# A helical minibinder against an XRE family regulator

## The starting design

The starting design was an 81-residue, three-helix minibinder directed at an XRE family transcriptional regulator from Actinomycetes. All structures and binding effects described here were computed, and none was measured in a laboratory.

Target sequence, possibly one domain of the protein: MGELIPFPVPDPERQSRREPLWREAVGRELREERQDAGRTLADVAEQAGVSTQYLSEIERGRKEPSSEVLHAVSGALGLRLVDLTTRVARRLTEVDGPVCLAA

Starting binder sequence: SAMIFHNALLRYFNIFVDMAERVEDPEIRGEAMRALGEAGAELRETRRKIEAGISREEARRLLQRLVRMLSEVEDILERGQ

Modelled complex:
């Protein structure tokens, strides 16, 4: 049984690009969810198994989290990854024009 | 734009591939891999259609289908935890 072939992703580091904000959109959505739940950075970071500083950098869009960290943080907030994905994608398209998707 | 949404879904597809490779139960891992194979094929086809030019309505339908496929993958992966 062979392994799945990873699907290539566009280069996110293109300067002055329309899409430089993925990590910022992810961070914004995570911060909003944490704040809406009334939880502190320290509380969520502890549950997710990351440092408070690292979570702060993720929320500010300074760091792109690994898949494991993203899964752990979203899980700590009670978010399914598919729901986070949809919210991030929606935010990104608002800058360029919305694609209307049912929630 | 539709391509921006597609590329966001692609990032999460790759996350799910990584998670599926770590599932210990071989039956669940196989189920996840098959579902990911289908989602990957649909991602490639959707990209091709968006690049060729399609209506916003058609793009929306294709992207909604992809979201549902990834939701099914996540359901499978949750059973493998």
């Amino acid at each position: 049984m062979g392994e799945l072939i990873p699907f290539p992703v566009p280069d996110p580091e293109r300067q002055s690009r329309r899409e430089p904000l993925w990590r910022e959109a992810v961070g914004r959505e995570l911060r909003e969810e944490r704040q809406d739940a009334g939880r502190t950075l320290a509380d969520v970071a502890e549950q997710a198994g990351v440092s408070t500083q690292y979570l702060s950098e993720i929320e500010r869009g300074r760091k792109e989290p690994s898949s494991e960290v993203l899964h752990a943080v979203s899980g700590a907030l009670g978010l399914r990854l598919v729901d986070l994905t949809t919210r991030v994608a929606r935010r990104l398209t608002e800058v360029d024009g919305p694609v209307c998707l049912a929630a | 734009s539709a391509m921006i949404f597609h590329n966001a879904l692609l990032r999460y597809f790759n996350i799910f591939v990584d998670m599926a490779e770590r599932v210990e139960d071989p039956e669940i891992r196989g189920e996840a891999m098959r579902a990911l194979g289908e989602a990957g094929a649909e991602l490639r086809e959707t990209r091709r259609k968006i690049e060729a030019g399609i209506s916003r309505e058609e793009a929306r339908r294709l992207l909604q289908r992809l979201v549902r496929m990834l939701s099914e993958v996540e359901d499978i992966l949750e059973r493998g935890q």

Binder helix 1 lay across a largely nonpolar target surface that included W22, L81, T85 and A89. Helices 1 and 2 both met the target's N-terminal loop around L4 and F7. Helix 3 placed acidic side chains beside target R80 and also reached L101 in the target's C-terminal tail.

Each candidate carried one binder mutation and was compared with the working design, the best up to that point. Initially this was the starting design.

## Helices 1 and 2

I15Q replaced a helix 1 isoleucine that rested against target S67. Predicted affinity fell sharply, and the candidate could not be placed reliably on the target. Glutamine is flexible and polar, so it was probably a poor substitute for a compact, greasy side chain at this spot.

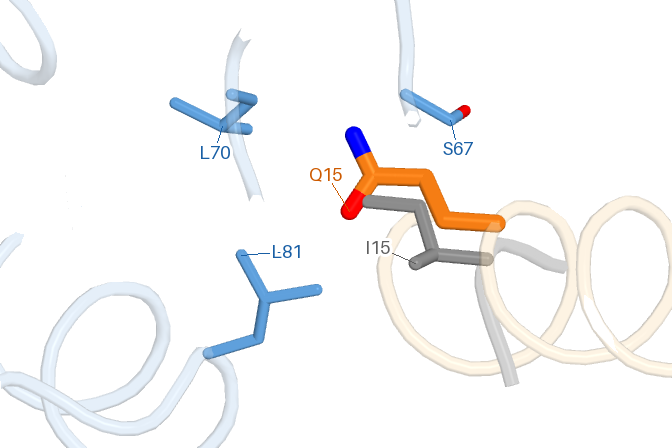
I15Q near target S67, L70 and L81, with the old side chain gray, the new one orange and target residues blue. These views use one predicted model apiece and draw its polar contacts as dashes; the text counts only contacts that most of the models share.

G37S added a small side chain to helix 2, where glycine had only grazed target L4. The ranking was essentially unchanged. Serine made the same marginal contact, suggesting that the position contributed little. A hydrogen bond from the backbone of binder S1 to target D96 disappeared without evident cost.

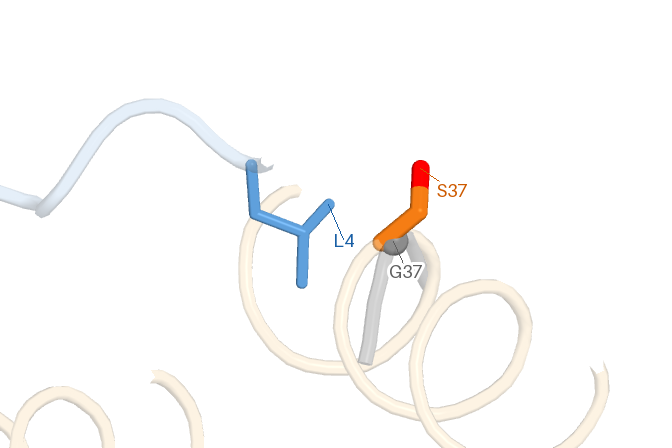
G37S beside target L4.

## Helix 3 and the charged contacts

E74F exchanged a glutamate that lay against target R80 and L81 and hydrogen-bonded to the backbone of target L81 and V82. The modelled interface deteriorated badly, leaving no trustworthy pose. A carboxylate can accept hydrogen bonds from backbone NH groups, and a phenyl ring could not fill that role.

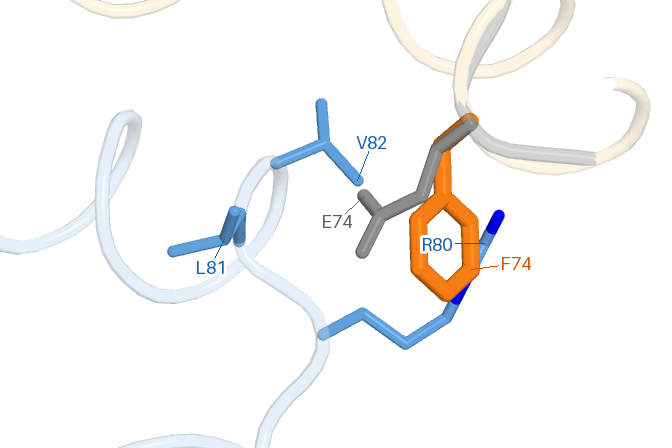
E74F laid onto the earlier design's pose, with target R80, L81 and V82.

Q64E put a negative charge on a glutamine that touched target L101. This candidate ranked lower. The glutamate found no stable partner on the target, and the binder's S1 hydrogen bond was lost, although binder E74 gained a salt bridge to target R80. A carboxylate may have preferred water to the nonpolar leucine.

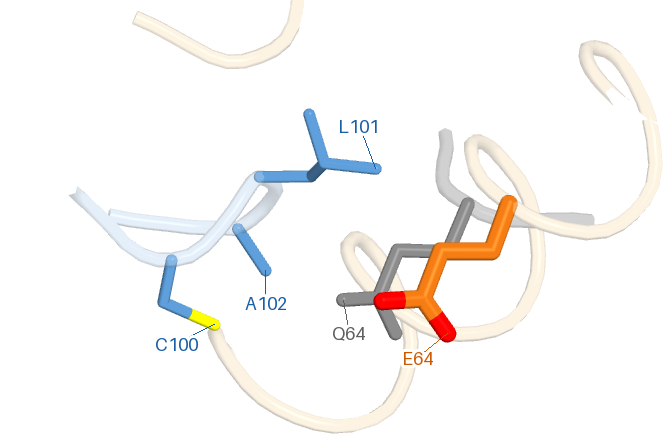
Q64E with target C100, L101 and A102.

R11L removed a helix 1 arginine that leaned on target V9 and W22 and formed a salt bridge with target E64. The mutation was predicted to weaken binding greatly, and the binder's placement became uncertain. Arginine offers both a long chain for packing and a positive tip, and the shorter, neutral leucine probably could not do both jobs.

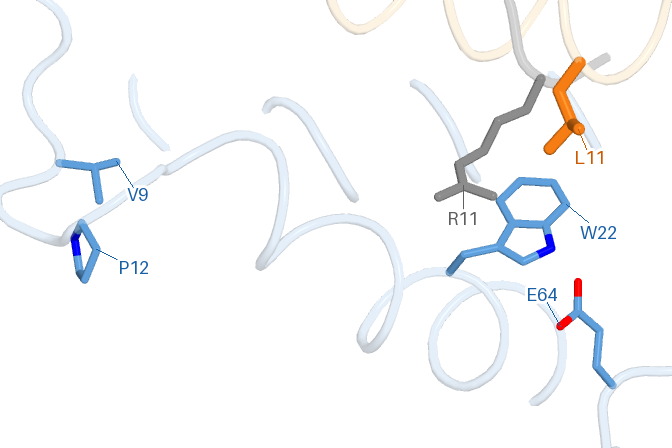
R11L among target V9, P12, W22 and E64.

In R60L, the residue replaced was a helix 3 arginine in contact with target L101. Predicted affinity fell, and no dependable pose emerged. Pairing leucine with leucine might look attractive, but this position may have needed arginine's reach or charge. The contacts did not settle the reason.

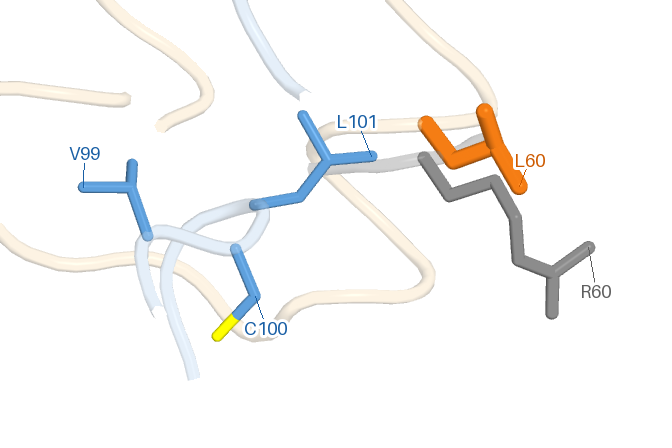
R60L near target V99, C100 and L101.

Q64R gave a positive charge to the binder glutamine that met target L101. The candidate ranked about level with the working design. Arginine only brushed target L101 and A102, and the binder's S1 hydrogen bond again vanished. Since that cost nothing evident, the penalty for Q64E seemed to reflect the acid more than the loss of a close contact.

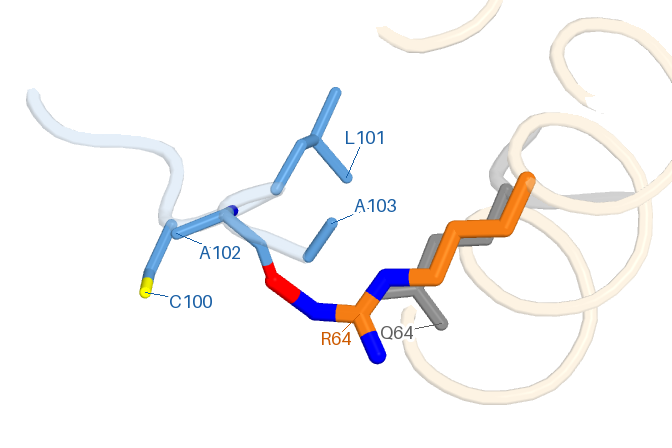
Q64R beside target C100, L101, A102 and A103.

E74A cut back the glutamate that touched target R80 and bonded to the target's L81 and V82 backbone. The candidate ranked far lower and had no reliable pose. Alanine is too small to crowd the site, so bulk alone was unlikely to explain the E74F result. The missing carboxylate was the more plausible common cause.

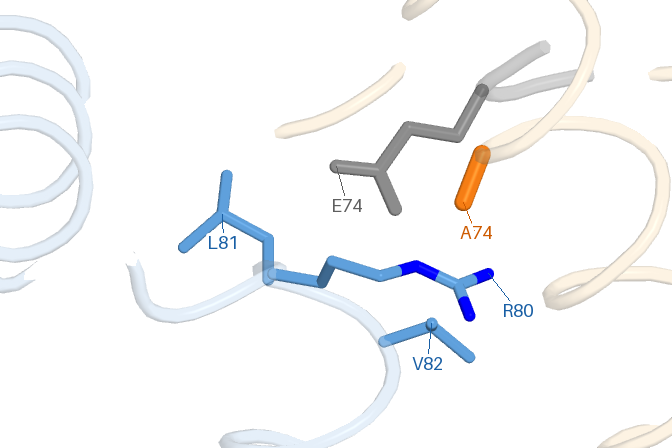
E74A with target R80, L81 and V82.

S71M enlarged a serine that hydrogen-bonded to target R80 and sat against target V82. Predicted affinity dropped steeply, with no convincing arrangement of the complex. Methionine lacks the hydroxyl and needs much more room, and either difference could have disturbed the approach of helix 3.

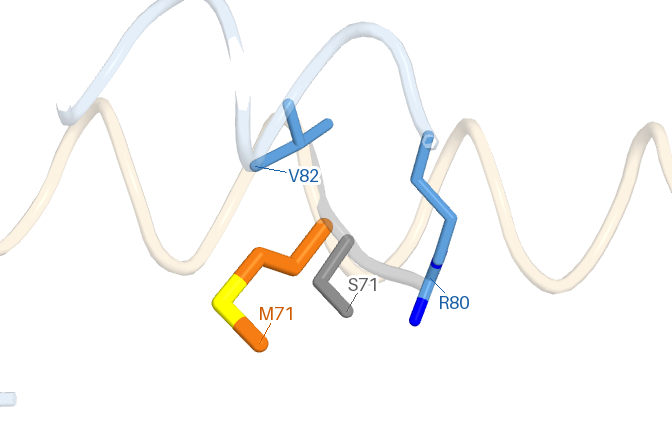
S71M next to target R80 and V82.

## Backbone hydrogen bonds

N14W replaced a helix 1 asparagine that hydrogen-bonded to the backbone of target F7. The modelled interface deteriorated. Tryptophan reached target L4, but the backbone bond was gone, and binder M33 and L36 both lost their hold on that same leucine. The large ring appeared to displace existing contacts in making its own.

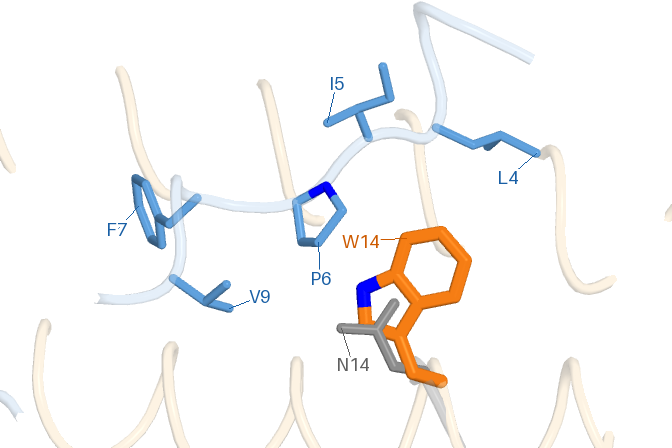
N14W along target L4, I5, P6, F7 and V9.

E74M substituted a flexible, uncharged chain for the glutamate that met target R80 and the target's L81 and V82 backbone. It was predicted to weaken binding severely, and the pose was unreliable. Methionine roughly matches glutamate in length, which strengthened the inference that filling the space was not enough without the carboxylate.

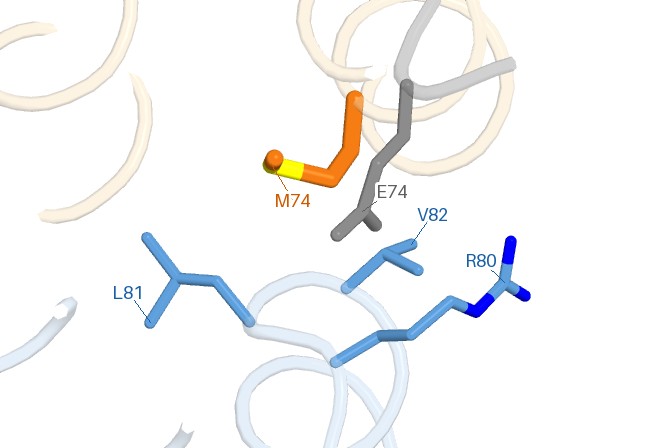
E74M with target R80, L81 and V82.

## Side-chain packing along helix 1

A8L enlarged an alanine that faced target A89. The candidate ranked lower. Leucine reached target W22, T85 and V88, while on helix 3 binder V67 met target V82 and binder E74 gained a salt bridge to target R80. However, binder F5 lost target T93, binder L10 lost target V9, and the S1 hydrogen bond disappeared. The added bulk probably shifted the helix, so the new contacts came at the expense of its neighbors.

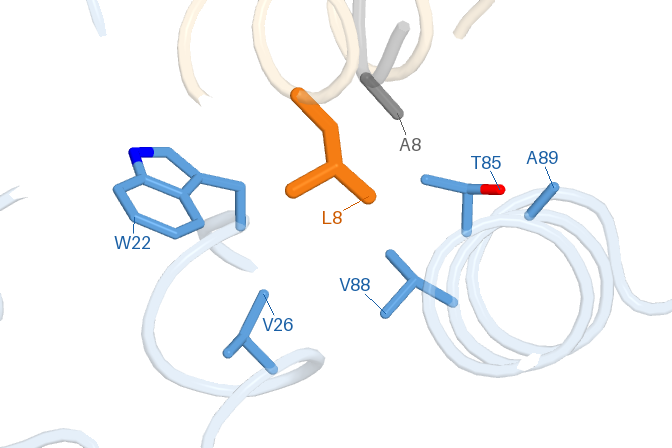
A8L among target W22, V26, T85, V88 and A89.

L10I moved the branch point of a side chain that lay against target F7 and V9. Predicted affinity rose, and this candidate became the working design. Isoleucine kept target F7 and contacted target P10 in place of V9, while the binder's S1 hydrogen bond dropped out. With size and greasiness unchanged, the gain likely came from a better shape match to the target's proline-rich loop.

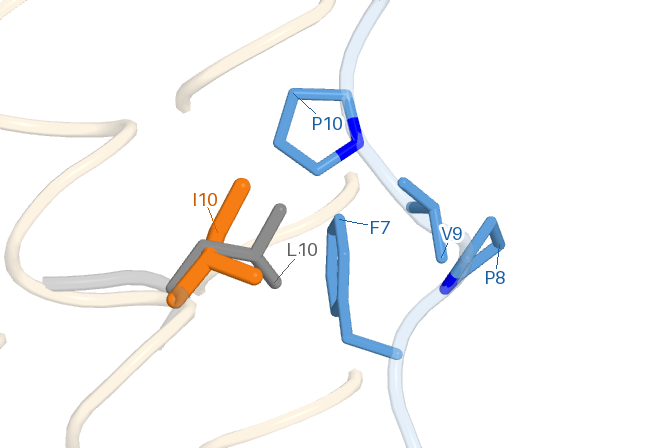
L10I against target F7, P8, V9 and P10.

I15T, made on the design carrying L10I, changed the isoleucine beside target S67 to a smaller branched residue with a hydroxyl. The modelled interface deteriorated markedly. Threonine still touched target S67, and binder Y12 picked up target L81, so the contacts did not explain the loss. Together with I15Q, the result suggested that this position needed nonpolar bulk, despite its polar neighbor.

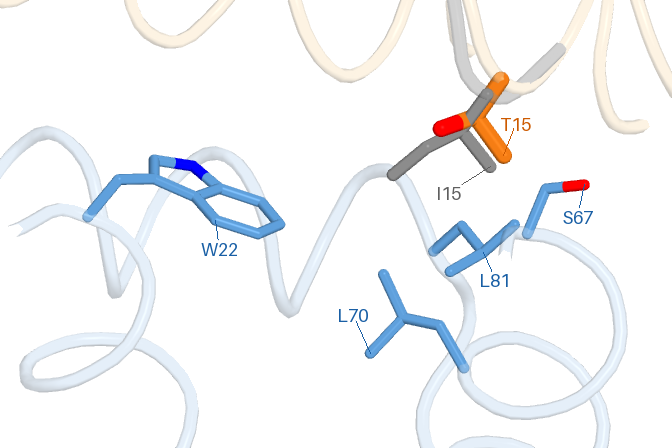
I15T near target W22, S67, L70 and L81.

F5W enlarged an aromatic residue that touched target A89 in the working design. Predicted affinity held about steady, and the mutation was not kept. Tryptophan spread across target T86, A89, R90 and L101. Binder Y12 gained target L81 and binder F16 gained target V82, while binder M19 lost target L81. The site apparently had room for a larger ring, but a wider footprint brought no net benefit.

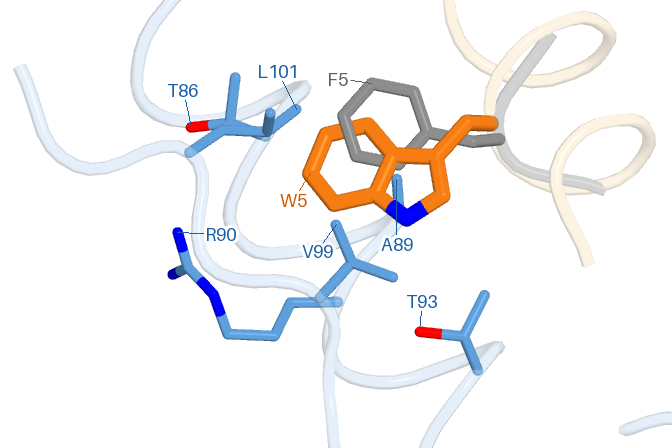
F5W with the old binder laid onto the new pose, showing target T86, A89, R90, T93, V99 and L101.

Y12L replaced a tyrosine that now sat against target W22, L84 and T85. The candidate ranked far higher and became the working design, with L10I retained. Leucine settled against target L81, V82 and T85. Binder A8 now reached target W22 and binder R11 formed a salt bridge with target E19, although binder M19 lost target L81 and binder S71 lost target V82. A smaller side chain without a hydroxyl probably suited this nonpolar patch and let helix 1 seat more snugly.

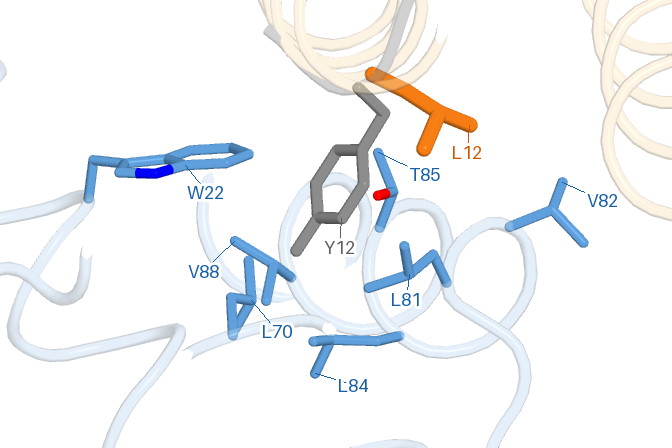
Y12L among target W22, L70, L81, V82, L84, T85 and V88.

## Helix 3 at the target's arginine and tail

E74D shortened the glutamate by one carbon. In the working design, that residue formed a salt bridge with target R80, lay against target R80 and L81, and bonded to the target's L81 and V82 backbone. Predicted affinity fell. Aspartate kept the salt bridge but lost the backbone bonds and the target L81 contact, and binder S71 and E78 lost their polar links to target R80. Charge alone seemed insufficient, since reaching the backbone apparently required glutamate's length.

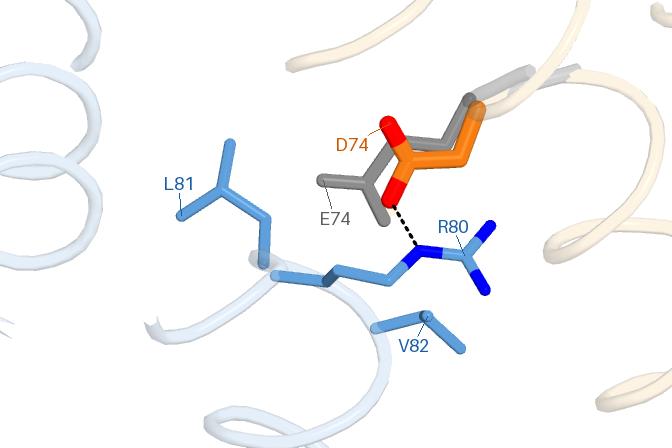
E74D with target R80, L81 and V82.

R60K swapped one positive residue for another where the arginine by now only skimmed target L101. The ranking hardly moved, and arginine stayed. Lysine made similarly faint contact with target C100 and L101. Alongside R60L, tested on the starting design, this suggested that a long, charged side chain mattered more than any particular contact.

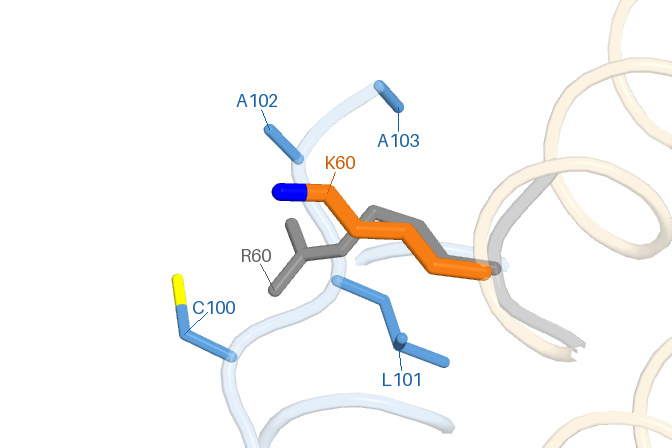
R60K beside target C100, L101, A102 and A103.

D75N neutralized an aspartate that formed a salt bridge with target R80. The modelled interface was about as good as before, and the mutation was not carried forward. Asparagine hydrogen-bonded to target R80 instead, binder Q81 gained a hydrogen bond to target H71, and binder R47 lost target F7. With binder E74 and E78 still supplying negative charge nearby, this acid was probably dispensable.

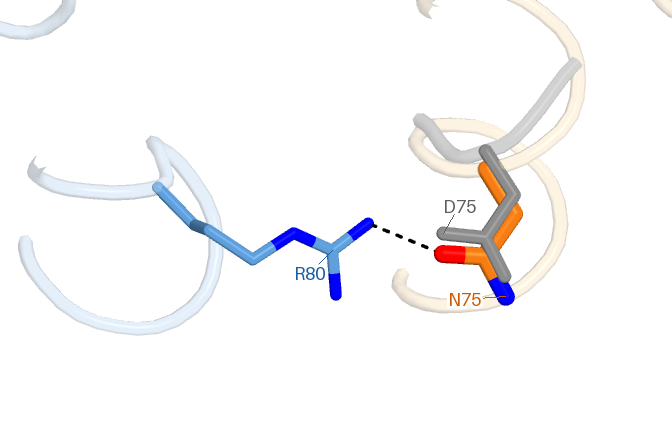
D75N facing target R80.

## The complex as a whole

The best design overall was L10I+Y12L. It ranked far higher than the starting design, and its interface was predicted with confidence.

Final binder sequence: SAMIFHNALIRLFNIFVDMAERVEDPEIRGEAMRALGEAGAELRETRRKIEAGISREEARRLLQRLVRMLSEVEDILERGQ

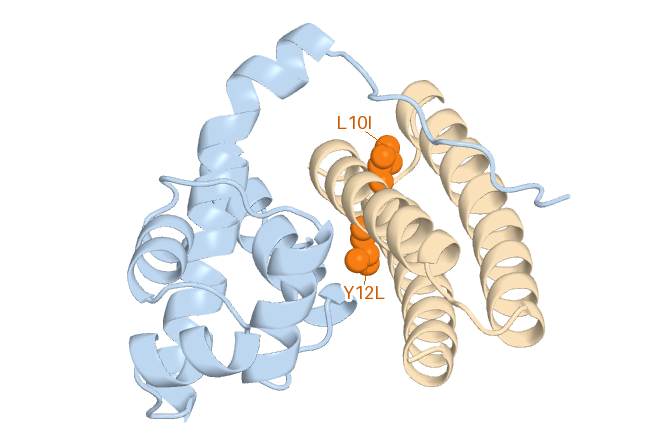
The whole final complex, with the target pale blue, the binder pale orange and the side chains that differ from the start shown as orange spheres.

## What this target wants from a binder

On binder helix 1, the predictions favored well-fitted nonpolar side chains: leucine at 12 against target L81, V82 and T85, isoleucine at 10 against target F7 and P10, isoleucine at 15 by target S67, and a small alanine at 8. They also favored arginine at 11, lying against target W22 and paired with a nearby acid. Binder position 5 accepted phenylalanine or tryptophan.

On binder helix 3, the predictions favored glutamate at 74, with both the charge to meet target R80 and the length to reach the target's L81 and V82 backbone. Serine was preferred to methionine at 71. There was more freedom at binder positions 60 (arginine or lysine), 64 (glutamine or arginine) and 75 (aspartate or asparagine), and at 37 on helix 2 (glycine or serine).

The binder changes predicted to weaken binding, and so worth avoiding, were polar residues at 15, added bulk at 8, 14 or 71, leucine in place of arginine at 11 or 60, glutamate at 64, and every tested replacement of E74.